# Tuning an antibody against a mycobacterial DUF1876 protein

The target is a DUF1876 domain-containing protein from Mycobacterium: MTTIPDNIAPVHAPPDAIEVHDWVPRGEGLAVRVFDGTVREAAGFTIQVGGVQHENGTCRRWVGIEAAGRTVGATMEPESIRQLSAALSAAADEIEARR

The starting binder is an antibody Fv: VH: QVQLVESGGGVVQPGRSLRLSCAASGFISIFDDIHWVRQAPGKGLEWVAVIYLFHGLSYYADSVKGRFTISRDNSKNTLYLQMNSLRAEDTAVYYCAREGRTRTEHGIGLDIWGQGTMVTVSS VL: DIQMTQSPSTLSASVGDRVTITCRASQSVSSYLAWYQQKPGKAPKLLIYKASNLQSGVPLRFSGSGSGTEFTLTISSLQPDDFATYYCQQLSSGHTFGQGTKVEIK

In silico complex, binder last:
Amino acid sequence: MTTIPDNIAPVHAPPDAIEVHDWVPRGEGLAVRVFDGTVREAAGFTIQVGGVQHENGTCRRWVGIEAAGRTVGATMEPESIRQLSAALSAAADEIEARR
Amino acid sequence: QVQLVESGGGVVQPGRSLRLSCAASGFISIFDDIHWVRQAPGKGLEWVAVIYLFHGLSYYADSVKGRFTISRDNSKNTLYLQMNSLRAEDTAVYYCAREGRTRTEHGIGLDIWGQGTMVTVSS
Amino acid sequence: DIQMTQSPSTLSASVGDRVTITCRASQSVSSYLAWYQQKPGKAPKLLIYKASNLQSGVPLRFSGSGSGTEFTLTISSLQPDDFATYYCQQLSSGHTFGQGTKVEIK
């Protein structure tokens, strides 16, 4: 297991991070740390942004969605999120068109 | 009405392994973090490990790093603590506990605890 | 690792007393500090989170204060149910507990 070097250049926290945790050494890979972004509430849904940051500064981000104590979407990326948003909007338009 | 129930404790000899289970009823939120905390007889609380479910990463106390591993059964509401190379100083009641979240806050502390399971490491 | 030191280790008090327990961190933990109550043979119970927020269902006589390196748990008027051991825990870096404070009947 590779230890995280003491001389890692300052890796700035992701600009959107609300909370960042300690670095975790990865065997043959770059060290990684978890971070949490914003939490949003809408219509009984909880929408959490978060991800991981590698020691070279690069990040991967995703969204988790939960409602009524059930996971609705885990590790959703922007394309999937936008598809869901469009489908919900279209359903709302369909209902309103019958008013 | 979330409940956590630990199981798998027992008496083992030094150097052996033991696997604890933490079974949850009524939840496994991807936003919850699950901890293991231990307490040696007559002693204080010692944090052991955490799994961040949303991120799929685990952190460990230095005293157990490299010997203990948290895993999750994707098909069940169950987490495991695999304890290898057990030592006399690992003797303790082991609790699993949830670090809850408010809708707008993190770092809440451990708001749900199991009843604990006893691990005794002795010759 | 961040070391958490509680004082006193043992405290003798009477019903009705104001009780103060202090927790000191070896480096700043901001407000990421929780307080727990534990009775013999039982799991700990969360009292205070984020230094000063009262957990749901906890009596109003409990309060927490502080930030950075110095934190205080106060019981304004001790009740018979409050004789227990109390722990602080930092959740800033690692998740270290204090060594505990036992509150006993005088």

The site spans several target strands and their loops. It includes the stretch from I18 to R26, the acidic D36, E41 and E66, and a strand surface bearing V34, G51, V52 and W62. Residues are numbered sequentially along each chain, not by an antibody scheme.

All structures and binding effects here are computed predictions, not laboratory measurements. Each mutant is compared with the parent sequence, meaning the best design so far.

## VH S29K

VH S29 lies in CDR-H1, and its contacts are unknown because the starting antibody has no reliable placement on the target. Is S29K harmful or helpful? Harmful, the prediction suggests. The mutant also fails to settle, leaving no contacts to explain the result.

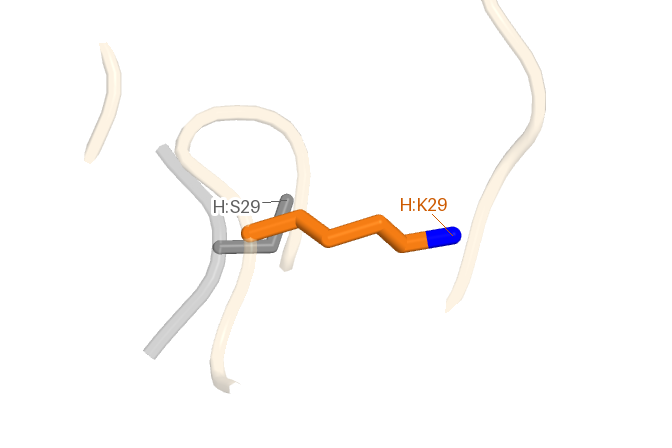
VH S29K, with no target residue near enough to draw; close-ups show old side chains in gray, new ones in orange and target residues in blue. These views use one predicted model apiece and draw its polar contacts as dashes; a bond that most other predictions lack is treated as absent in the text.

## VH G107R

VH G107, in CDR-H3, likewise has no known partners. Is G107R likely to strengthen binding? Yes, the model expects so, and this becomes the parent sequence.

A defined pose appears. R107 rests against target E19 and H21, hydrogen-bonds to the backbone of V20, and uses its own backbone to bond to E19. Arginine plausibly suits this acidic stretch, and replacing glycine may also steady the loop.

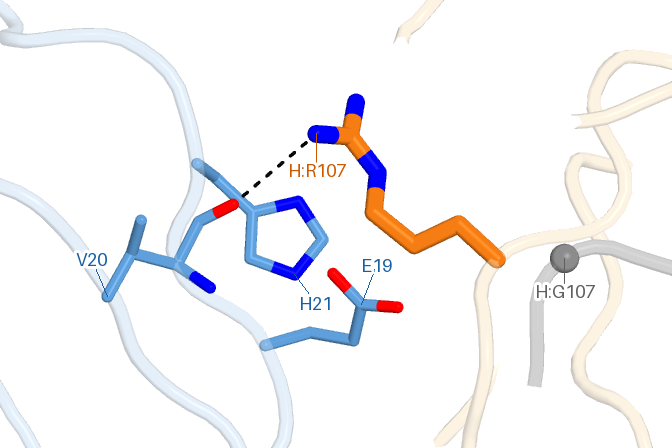
VH G107R beside target E19, V20 and H21.

## VH R103N

VH R103, in CDR-H3, has no lasting target contact at this stage. After R103N, does the antibody bind more or less avidly? Apparently neither; predicted binding is about the same. N103 hydrogen-bonds to target E41, but contacts elsewhere both come and go, perhaps cancelling out. R103 stays.

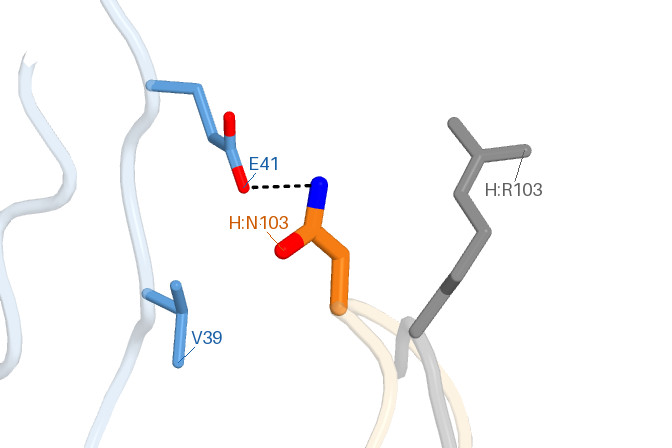
VH R103N near target V39 and E41.

## VH I108L

VH I108, also in CDR-H3, makes no consistent contact either. Should we keep or toss I108L? Predicted binding hardly cares, so I108 stays. Leucine also finds no partner. The surrounding contacts shift just as with R103N, suggesting that those shifts are specific to neither mutation.

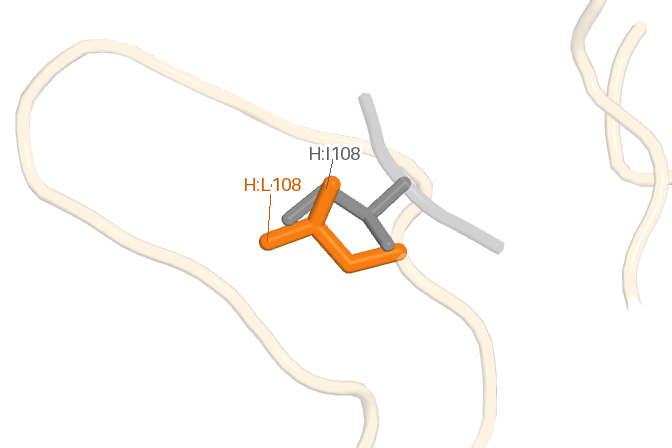
VH I108L, with no target residue close enough to show.

## VL S92Y

VL S92, in CDR-L3, only brushes target D22. Is S92Y likely to gain or lose affinity? Neither; predicted affinity holds, and serine remains. The ring merely grazes target H21 and D22, probably too lightly to matter.

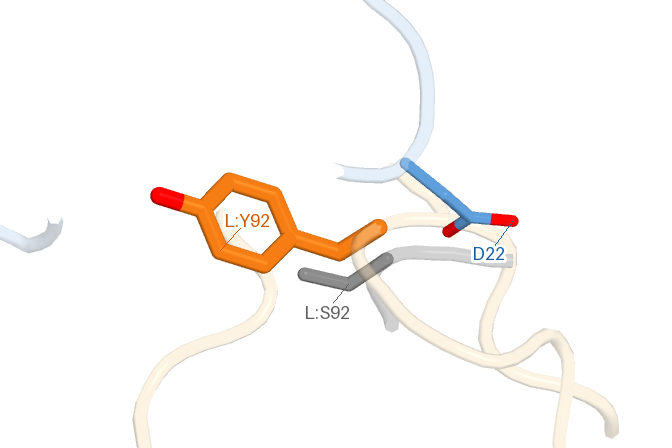
VL S92Y near target D22.

## VH F54M

VH F54, in CDR-H2, lies across target Q48 to G50 and W62 to G64. Does F54M affect binding? It doesn't appear to in the model, and it is not adopted.

Methionine keeps only the W62 to G64 contacts. VH I30 reaches target A74, while VH H55 loses its bond to the target F35 backbone. An aromatic ring seems dispensable at position 54.

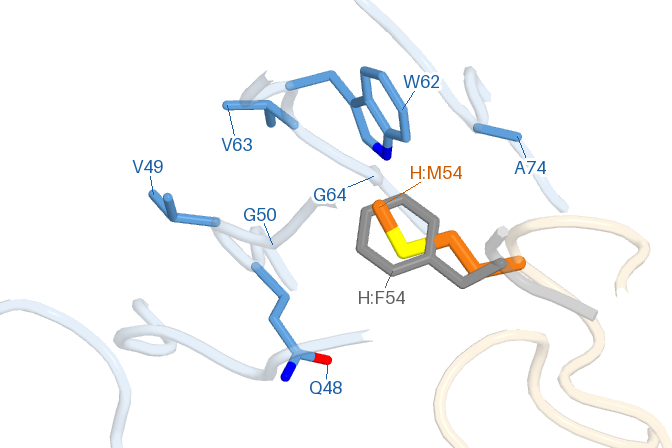
VH F54M with target Q48 to G50, W62 to G64 and A74.

## VH F27Y/VL S92I

VH F27, in CDR-H1, rests on target E66, G69 and R70, while VL S92 skims D22. Is F27Y/S92I harmful or helpful? Neither, by prediction, so both are left behind.

Y27 gains a hydrogen bond to target E66 but leaves R70, and I92 meets target I8 and V20. The separate effects are unknown, but new contacts evidently need not improve a design.

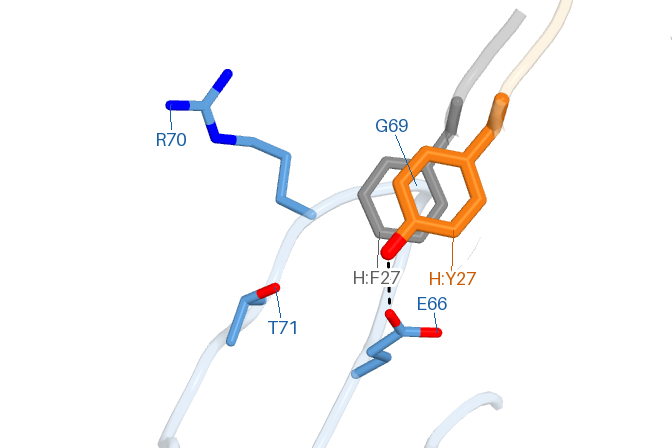
VH F27Y beside target E66, G69, R70 and T71.

## VH H55Y/Y59N

Both positions belong to CDR-H2. VH H55 sits against target V34, G51, V52 and W62, bonding to the backbones of F35 and G51. VH Y59 covers target D22, V24 and P25. Is H55Y/Y59N likely to strengthen binding? Yes, according to the prediction, and both mutations join the parent sequence.

Y55 gives up the F35 bond, keeps the rest and adds target G50, while N59 retains only V24. VH F54 shifts from target Q48 and G50 toward A74 and T75. A larger ring may better cover this hydrophobic surface, where glycines leave the backbone exposed, but neither mutation can be credited alone.

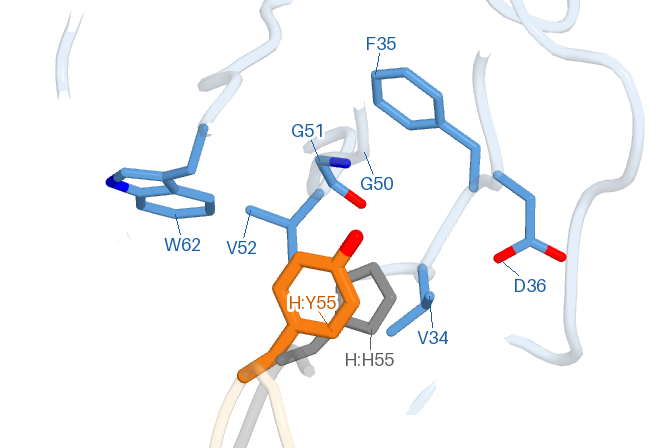
VH H55Y among target V34, F35, D36, G50, G51, V52 and W62.

## VH H106R

VH H106, in CDR-H3, hydrogen-bonds to target E19. After H106R, is binding more or less avid? Less avid, the model suggests, so histidine stays.

Arginine forms a salt bridge with target D36 and still touches E19, but that hydrogen bond is gone. VH Y55 also trades its bond to the target G51 backbone for one to D36. Histidine's particular fit may be worth more than an added charge pair.

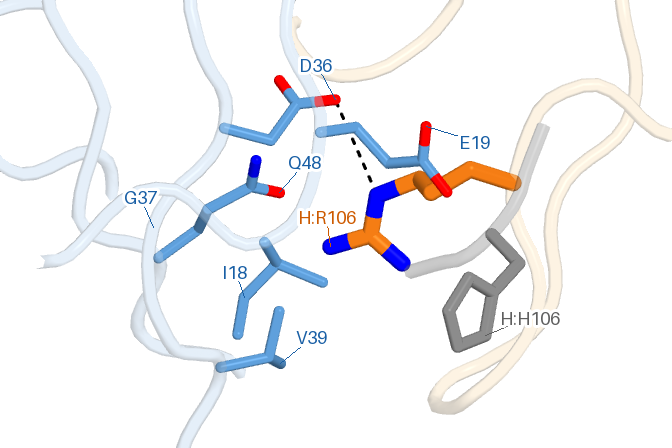
VH H106R with target I18, E19, D36, G37, V39 and Q48.

## VH D33Q

VH D33, in CDR-H1, makes only glancing contact with target H21. Do we keep or toss D33Q? Keep; predicted binding improves, and the mutation is carried forward.

Glutamine touches H21 just as lightly, so contacts do not explain the gain. Removing a negative charge that faces an acidic site is one possible reason.

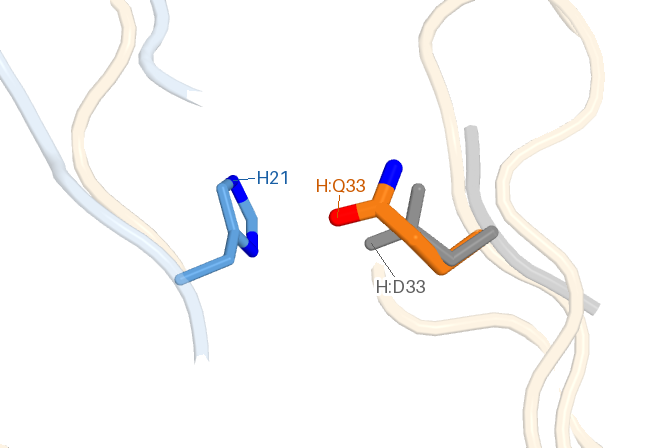
VH D33Q near target H21.

## VH I30R

VH I30, in CDR-H1, leans on target T71 and bonds to E66 through its backbone. Should I30R gain or lose affinity? Neither is predicted, and I30 remains.

Arginine keeps T71, reaches T75 and bonds to the target G73 backbone. The E66 bond disappears, however, and VH F31 and F54 lose some packing, which may offset the gains.

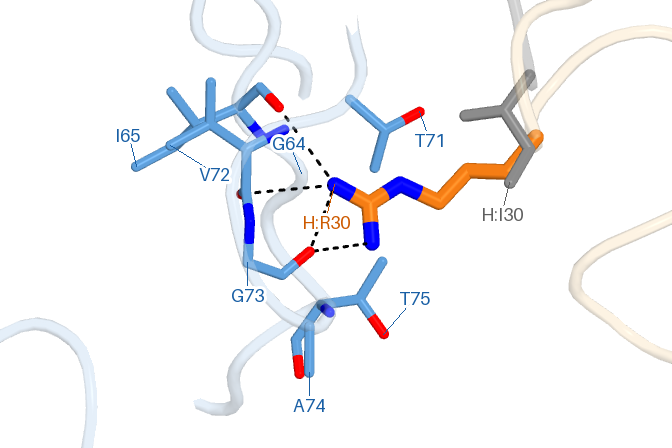
VH I30R with target G64, I65 and T71 to T75.

## VH F31L

VH F31, in CDR-H1, spans target Q48, G64 and E66. Does F31L change how the antibody binds? It seems to: modelled binding weakens, so phenylalanine stays.

Leucine reaches only Q48, and VH R101 loses its hydrogen bond to that residue. The broad, flat ring probably fills the space over target G64 better than a shorter, branched side chain.

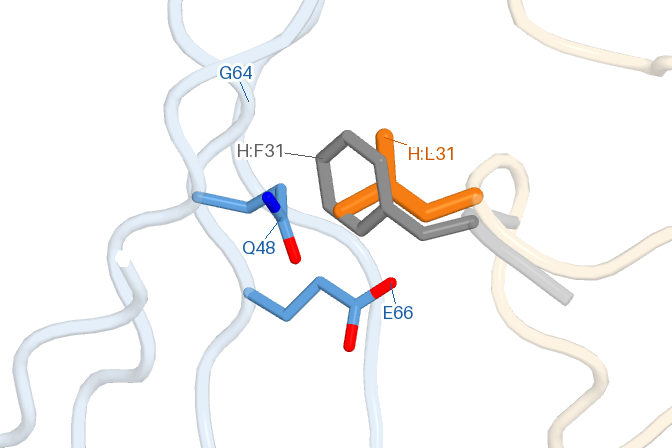
VH F31L against target Q48, G64 and E66.

## VL S92N

VL S92 still sits at the fringe of target D22. Is S92N harmful or helpful? The computed answer is neither, and serine is retained. Asparagine makes the same faint contact, as one might expect at the rim of an interface.

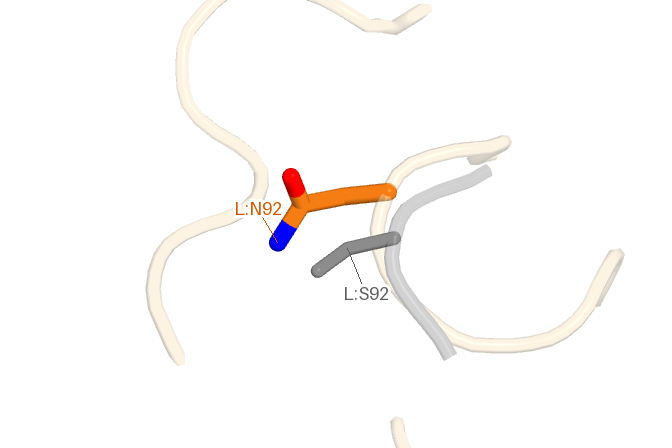
VL S92N, with no target residue within drawing range.

## VH T104I/VL S92M

VH T104, in CDR-H3, grazes target I18, as VL S92 does D22. Is T104I/S92M likely to strengthen binding? No, it is predicted to be neutral, and neither mutation is kept. I104 has no stable contact and M92 only skims D22, so the added hydrophobic surface probably goes unburied.

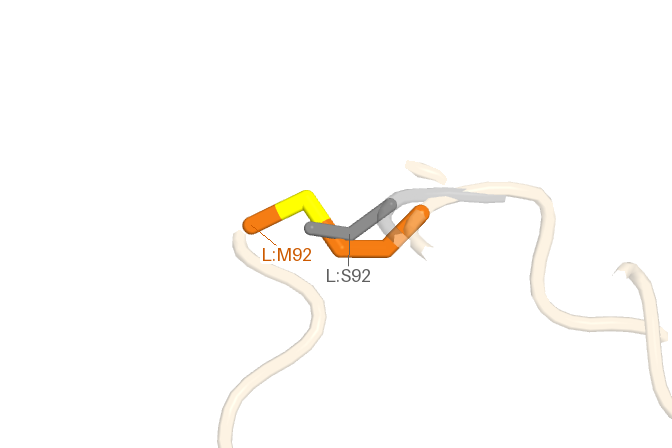
VL S92M, with no target residue near enough to appear.

## VH E105A

VH E105, in CDR-H3, presses against target I18 and V39. After E105A, does the antibody bind more or less avidly? More avidly, by prediction, and this becomes the parent sequence.

Alanine only lightly touches target I18, E19, D36, G37, V39 and Q48. Glutamate was probably a poor match for a spot that is partly hydrophobic and flanked by acids. Removing its charge, its bulk or both may outweigh the lost packing.

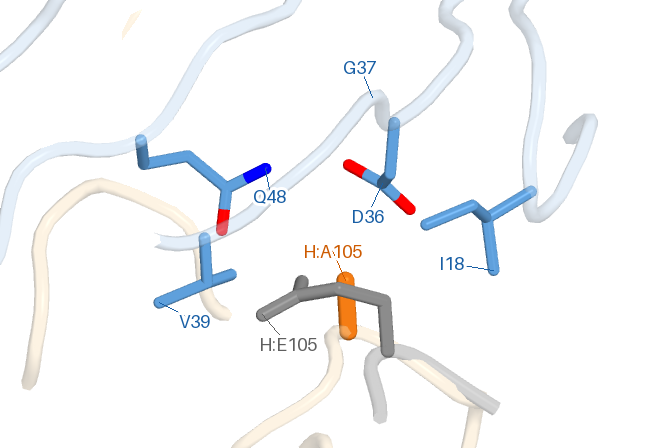
VH E105A with target I18, D36, G37, V39 and Q48.

## VH F54Q

VH F54 now contacts target W62, G64, A74 and T75. Is F54Q one to keep or toss? Keep; computed binding improves, and the parent sequence takes it up.

Glutamine lies against target A74 and hydrogen-bonds to its backbone. VH I30 gains packing on target E66 and A74, and VH Y55 exchanges G50 for T75. Methionine was neutral on an earlier parent sequence, so the benefit may come from an amide that can bond to the target loop, rather than simply from losing the ring.

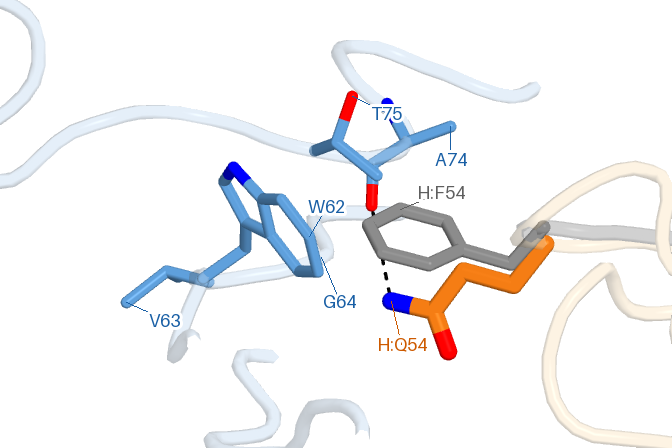
VH F54Q with target W62, V63, G64, A74 and T75.

## VH S29F/H106N

VH S29 now hydrogen-bonds to target E66, while VH H106 rests on I18 and bonds to E19. Is S29F/H106N likely to gain or lose affinity? It is predicted to lose affinity, so both mutations are dropped.

F29 touches E66 without a hydrogen bond, N106 scarcely reaches I18 or E19, and VH F27 loses target E66 and R70. Either mutation could be responsible, although the lost E19 bond echoes H106R.

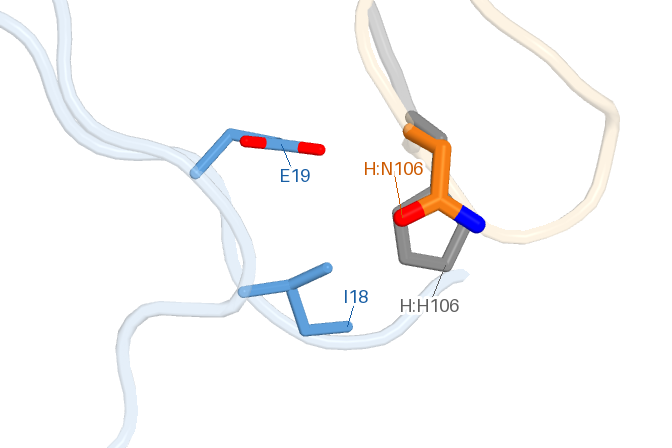
VH H106N near target I18 and E19.

## The resulting design

The best design carries VH D33Q/F54Q/H55Y/Y59N/E105A/G107R, with VL unchanged: VH: QVQLVESGGGVVQPGRSLRLSCAASGFISIFDQIHWVRQAPGKGLEWVAVIYLQYGLSNYADSVKGRFTISRDNSKNTLYLQMNSLRAEDTAVYYCAREGRTRTAHRIGLDIWGQGTMVTVSS VL: DIQMTQSPSTLSASVGDRVTITCRASQSVSSYLAWYQQKPGKAPKLLIYKASNLQSGVPLRFSGSGSGTEFTLTISSLQPDDFATYYCQQLSSGHTFGQGTKVEIK

It fares far better than the start in prediction, and its modelled interface is well defined.

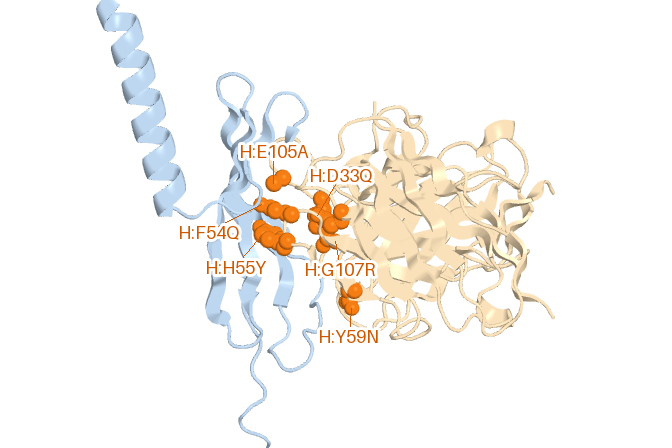
The final complex, with the target pale blue, the binder pale orange and the changed side chains as orange spheres.

## What this target wants

Around target E19 to H21, the predictions favor hydrogen-bond donors and well-placed positive charge: arginine at VH 107 and histidine at VH 106, supported by VL Y32 and K50. In the final model, VH R101 also bonds to target Q48, and VH R103 pairs with E41, although asparagine was tolerated there earlier.

On the strand surface, they favor aromatic rings: VH F31 over target G64, and VH Y55, introduced together with N59, against V34, G51, V52 and W62. Polar groups suit the border, with VH Q54 bonding to the target A74 backbone and VH S29 to E66.

The predictions argue against acids at VH 33 and 105, where glutamine and alanine do better, against shrinking VH F31 to leucine, and against giving up the VH H106 bond to target E19, even for a salt bridge. Changes at peripheral positions such as VL 92 and VH 108 offer no predicted gain.